Researcher: The target is a DUF2188 domain-containing protein from Verrucomicrobiota, possibly just one domain of it: MDHTTDKIHVMPEDGRWDVEDQDGALLTRDSDKEAAIARARDLARERGLQTVVLHDGDGVTEEIVVET

The starting design is a 93-residue minibinder: EFRHRMRISVFKGPDTIMIVFRIRGRRIYVEYVERDGNFLKLRHRNRTLRLRIEFISRTSAIAYIYDENGRLLIRALARFSLRTYAYLQALLQ

Predicted structure:
Amino acid sequence: MDHTTDKIHVMPEDGRWDVEDQDGALLTRDSDKEAAIARARDLARERGLQTVVLHDGDGVTEEIVVET
Amino acid sequence: EFRHRMRISVFKGPDTIMIVFRIRGRRIYVEYVERDGNFLKLRHRNRTLRLRIEFISRTSAIAYIYDENGRLLIRALARFSLRTYAYLQALLQ
Repeated sequence: MDHTTDKIHVMPEDGRWDVEDQDGALLTRDSDKEAAIARARDLARERGLQTVVLHDGDGVTEEIVVET
Repeated sequence: EFRHRMRISVFKGPDTIMIVFRIRGRRIYVEYVERDGNFLKLRHRNRTLRLRIEFISRTSAIAYIYDENGRLLIRALARFSLRTYAYLQALLQ
């Protein structure tokens, strides 16, 4: 698998933030946005992944680079 | 009629356009690569997929997703927002 193309996604869902892999498998969930992002960065680091994608409710994404 | 139903969302990033399919509540995140005739070429991890859309309305369509060998993986009734409709139309032009 090419780790440079895998990403962890932070997606808003019904007042909470889902942290999912590329296939939508739920890795963790938090009601606090910044906590979800922090957790996503840790999960990406553990997996050797370089990117967390933060999705907003307006159809825009922000890419957060994670040290590998 | 249709074995599968899905929702399509389009997200714009600084360097990428991401298309998210939601089937039975499960999301699949793909990146838009380029238009290939009547198909949108997509990347999921290290796999290439092709999406063809037959619009029914501004919020619905029949979506066809193929693998890199041209094999049909999914034929589904797709729903989407007007914002997503506008993005899909723009990508297919």

How does it sit?

Modeller: Every structure and outcome here is predicted, and none is measured. The binder's first strand pairs with the backbone of target G59 and T61, and its third with target Q22 and G24. Binder F11 and Y29 cover target M11 and H55, while several binder arginines meet acidic residues.

Researcher: The first round mutates the binder's fourth strand with F39V. What happens?

Modeller: F39 has no lasting target contact. Computed binding is essentially unchanged, so the starting design remains the parent. Valine makes no steady contact either.

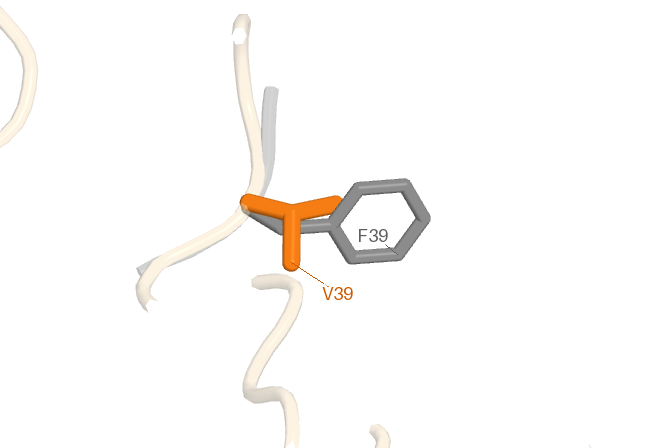
F39V, with the old side chain gray and the new orange; target residues, blue in close-ups, are too distant to appear. Here and below, any dashes link polar atoms that lie close in one sampled model; the text counts only contacts that most of the models share.

Researcher: What about F11N+M18I+R27F?

Modeller: Binder F11 lies against target M11, H55, G59 and T61, binder M18 touches target H9, and binder R27 forms salt bridges with target E13, D18 and E20. Predicted binding is far weaker, and no reliable placement emerges. Losing those bridges is a plausible cause, though the mutations are not separated.

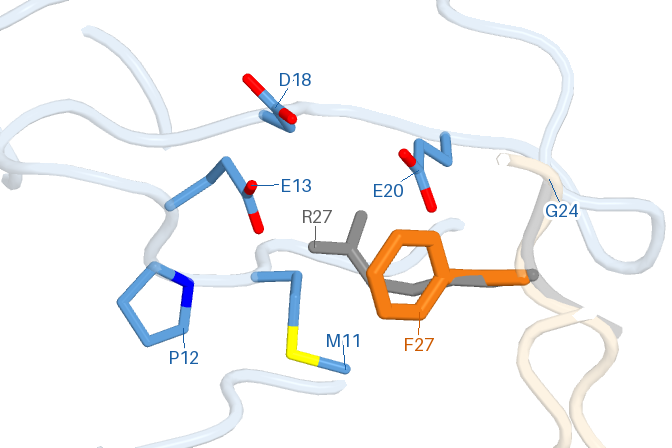
R27F overlaid on the parent's pose, near target M11, E13, D18 and E20.

Researcher: And K12R?

Modeller: K12 pairs its backbone with target G59 and T61. The mutation is predicted to be harmless, but is not kept. Arginine makes the same hydrogen bonds, which do not involve the side chain.

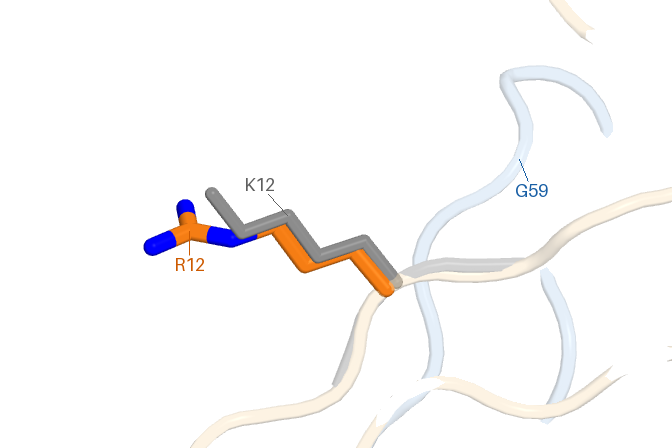
K12R beside target G59.

Researcher: How does Y29N+R45K fare?

Modeller: Y29 rests against target H9, M11, Q22 and H55 and hydrogen-bonds to target E20, while binder R45 bridges to target D6 and D23. The modelled interface deteriorates sharply, leaving the pose uncertain. Asparagine probably cannot replace the ring's broad packing, but lysine may share the blame.

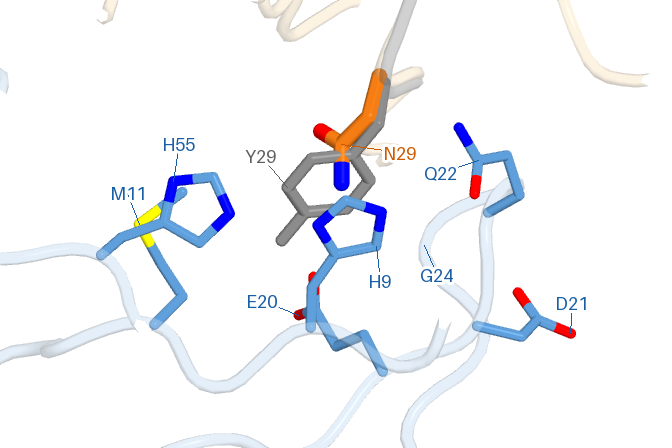
Y29N overlaid on the parent's pose, near target H9, M11, E20, Q22 and H55.

Researcher: What does M18S do?

Modeller: M18, on the second strand, leans on target H9. Computed binding goes up, and this becomes the parent. Serine has no steady contact, but binder I28 and R83 gain packing against target D23 and D58, respectively. Removing methionine may let the binder settle differently.

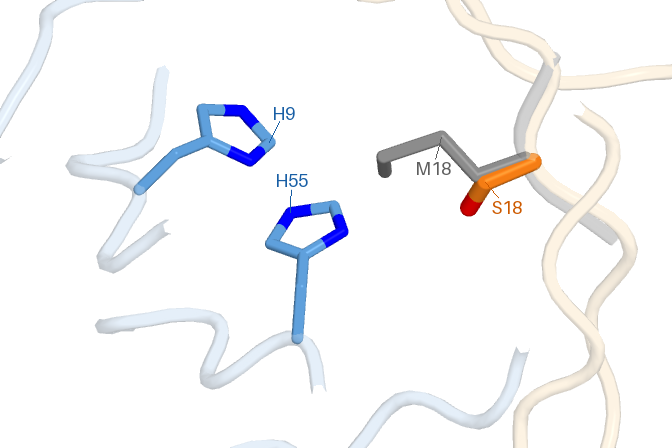
M18S near target H9 and H55.

Researcher: And R22K?

Modeller: R22 forms a salt bridge with target E13. Predicted binding holds level, and the parent stays. Lysine keeps the bridge, suggesting that either positive side chain serves.

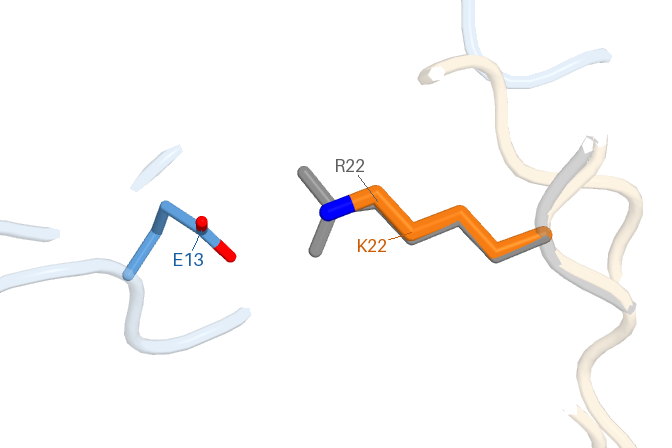
R22K beside target E13.

Researcher: What comes of R26H?

Modeller: R26, on the third strand, hydrogen-bonds to the backbone of target D23 and lies along target G24 and A25. The mutation is predicted to weaken binding. Histidine sustains none of these contacts, probably for lack of reach.

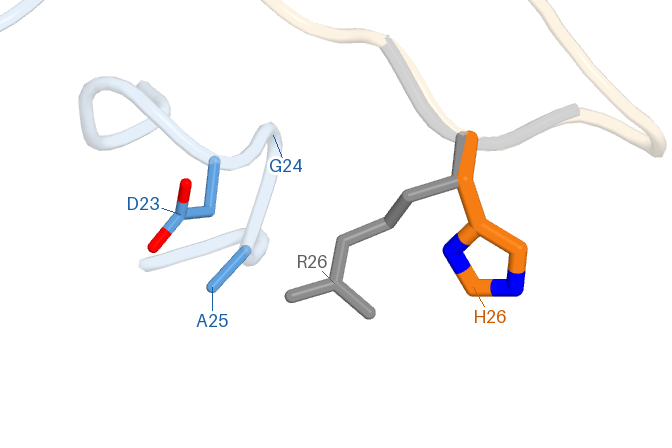
R26H near target D23, G24 and A25.

Researcher: What about F11N alone?

Modeller: F11 covers the patch around target M11 and H55. Computed binding goes down. Asparagine hydrogen-bonds to target H55 and still touches G59 and T61, but that apparently fails to repay the lost ring packing.

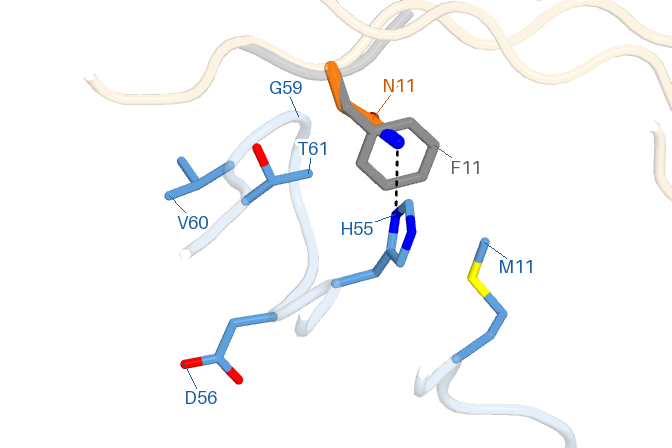
F11N among target M11, H55, G59 and T61.

Researcher: The next round is E1D+I28L. How does it go?

Modeller: Binder E1 has no regular partner, and I28 touches target D23. The modelled interface improves, and both are carried forward. Aspartate still has no partner and leucine only grazes target Q22 and D23, so the contacts do not explain the gain.

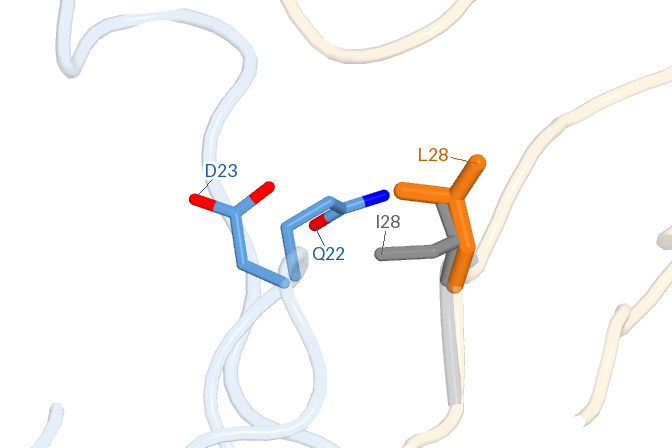
I28L beside target Q22 and D23.

Researcher: And F11Y?

Modeller: F11 now sits against target M11, H55, G59, V60 and T61. Predicted binding is about the same, so phenylalanine stays. Tyrosine covers the same residues, with no evident benefit from its hydroxyl.

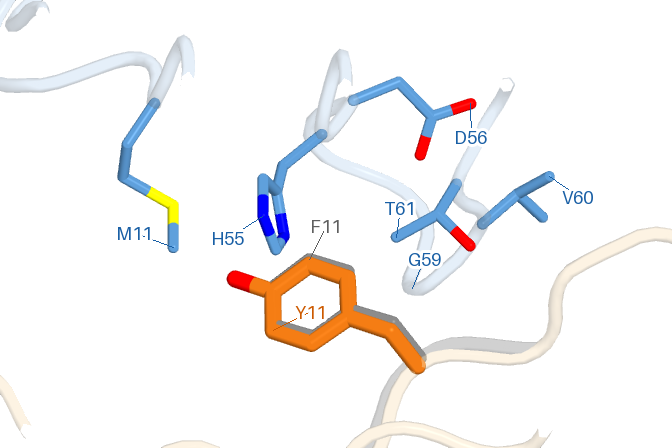
F11Y among target M11, H55, G59, V60 and T61.

Researcher: What happens with R5H+S18Y+Y64W?

Modeller: Binder R5 and Y64 have no stable target contacts, and S18 just brushes target T61. The combination is predicted to strengthen binding and becomes the parent. Binder Y18 lies across target H9, V53 and T61 and hydrogen-bonds to target K7 and E63. A ring with a polar tip suits this mixed surface and probably contributes, though no variant isolates it.

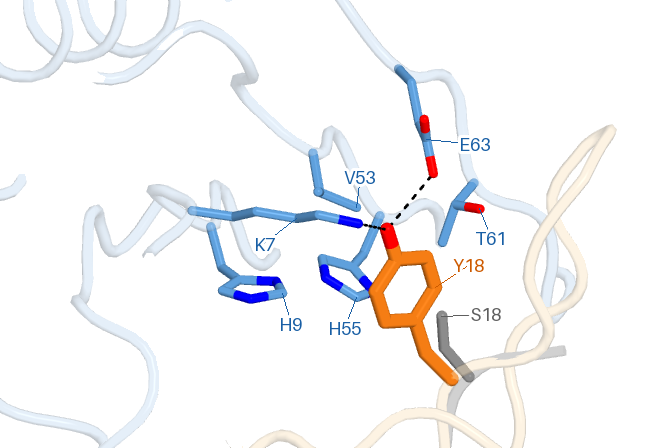
S18Y among target K7, H9, V53, T61 and E63.

Researcher: And I53V?

Modeller: Binder I53, on the fifth strand, does not engage the target. The mutation is predicted to be harmless and is not retained. Valine likewise finds no partner.

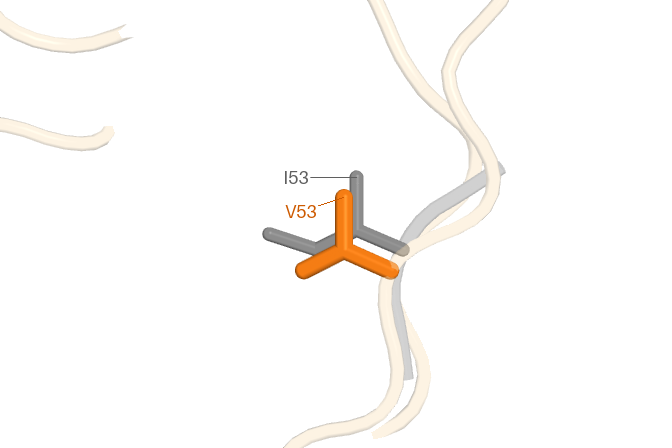
I53V, with no target residue near enough to draw.

Researcher: How about R22E+R27I?

Modeller: Both arginines bridge to target E13, and binder R27 also to target D18 and E20. Computed binding goes down steeply, with no dependable pose. The pair removes two positive charges and adds a negative one beside an acidic patch, which likely turns attraction into repulsion.

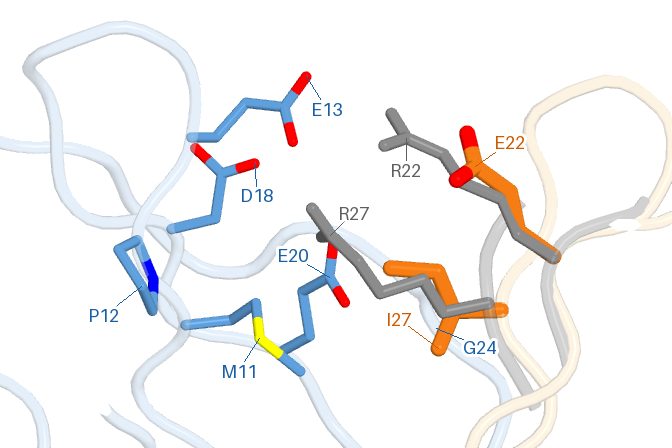
R22E+R27I overlaid on the parent's pose, near target E13, D18 and E20.

Researcher: What does F11Y do in the current parent?

Modeller: F11 still covers target M11, H55, G59 and T61. Predicted binding hardly moves, and the parent stands. Tyrosine reproduces that packing, so the rings seem interchangeable.

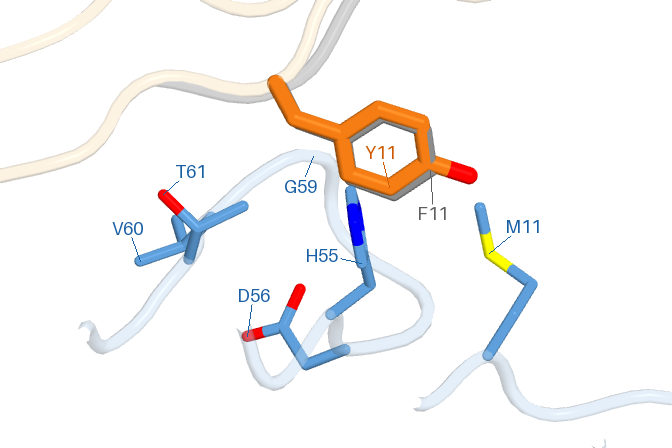
F11Y near target M11, H55, G59 and T61.

Researcher: And R22H?

Modeller: R22 pairs with target E13. Predicted binding is weaker. Histidine, shorter and mostly neutral, loses the bridge that lysine preserved, which points to a need for a long, positive side chain.

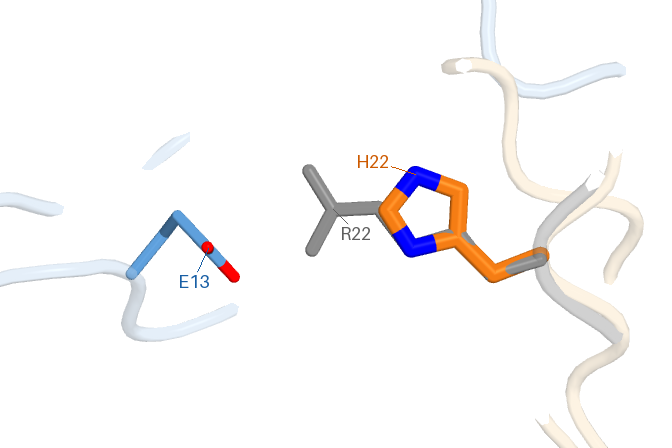
R22H near target E13.

Researcher: What about R26Y?

Modeller: R26 holds the target loop from D23 to A25. The modelled interface deteriorates badly. Tyrosine, like histidine, makes no lasting contact, so a rigid ring seems unable to follow this loop as arginine does.

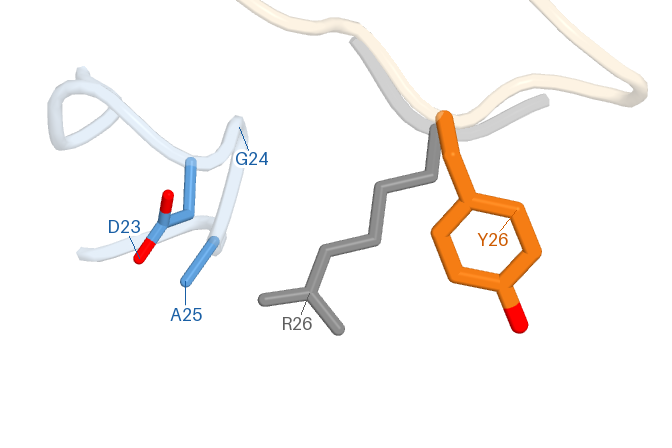
R26Y near target D23, G24 and A25.

Researcher: How does V10H+Y18I+R83H turn out?

Modeller: Binder V10 skims target G59, binder Y18 links target K7 and E63, and binder R83 touches target D58. The set is predicted to be very harmful. Binder H10 still skims, H83 loses contact, and I18 touches only target H55. Binder G13 also loses its bond to target T61. Removing tyrosine's network may matter most, but the effects are entangled.

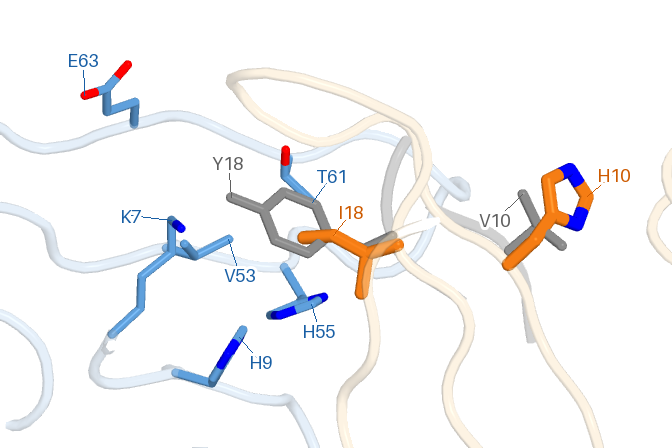
Y18I and V10H, with target K7, H9, V53, H55, T61 and E63.

Researcher: And F11D?

Modeller: F11 rests on target M11, H55, G59 and T61. Predicted binding is stronger, making this the parent. Aspartate hydrogen-bonds to target H55 and touches G59, while binder R83 gains a salt bridge with target D58. Asparagine also bonded to that histidine yet fared worse, so the charge may make a better partnership. The parents differed, however, and binder Y18 may have made the ring dispensable.

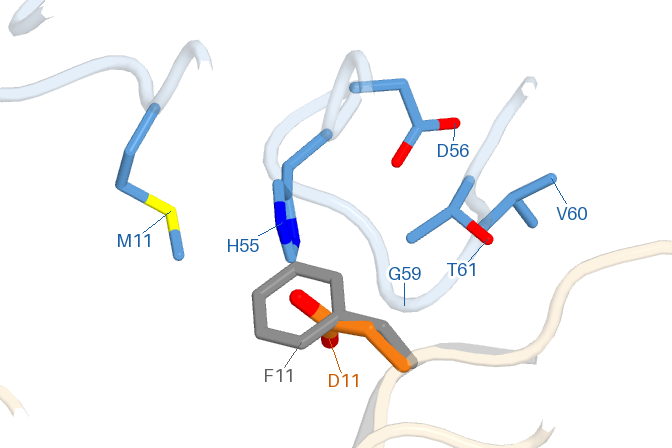
F11D among target M11, H55, G59 and T61.

Researcher: What does V10I+L28P do?

Modeller: Both touch lightly, V10 at target G59 and L28 at target Q22 and D23. Computed binding goes down. The replacements remain marginal contacts, while binder T16 loses a hydrogen bond to target E63 and binder Y18 loses some packing. Proline may distort the third strand, though isoleucine cannot be cleared.

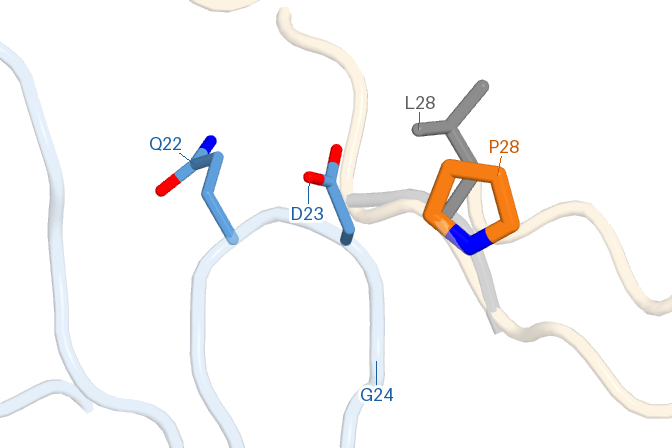
L28P beside target Q22, D23 and G24.

Researcher: Which design is best overall?

Modeller: The one carrying E1D+R5H+F11D+M18Y+I28L+Y64W, with a confidently modelled interface and far stronger predicted binding than the start: DFRHHMRISVDKGPDTIYIVFRIRGRRLYVEYVERDGNFLKLRHRNRTLRLRIEFISRTSAIAWIYDENGRLLIRALARFSLRTYAYLQALLQ

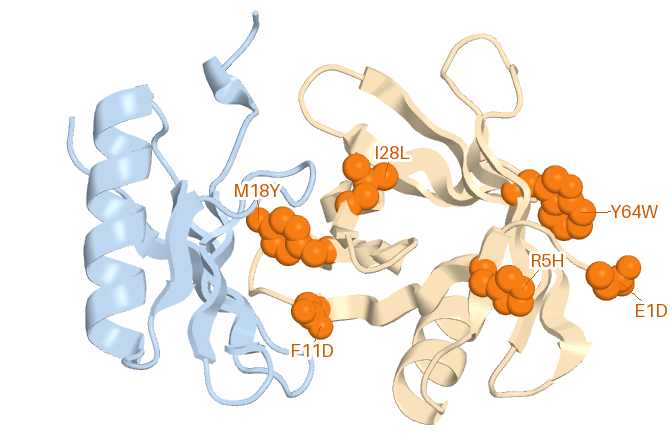
The final complex, with the target pale blue, the binder pale orange and side chains that differ from the start as orange spheres.

Researcher: So what does this target want from a binder?

Modeller: The predictions favor strands that pair with the target backbone at G59 and T61 and at Q22 and G24, supported by long, positive side chains. On the binder, that means arginine or lysine at 22 and arginine at 27 for the acidic patch around target E13, and arginine at 26 for the neighboring loop. Binder R45 and R83 add salt bridges.

They also favor tyrosines at binder 18 and 29, which combine packing with hydrogen bonds, although the evidence for these and for binder 27, 45 and 83 comes from combined mutations. At binder 11, aspartate facing target H55 does best, with phenylalanine or tyrosine acceptable.

They argue against asparagine at binder 11, rings at 26, stripping positive charge from 22 and 27, and probably proline in the third strand.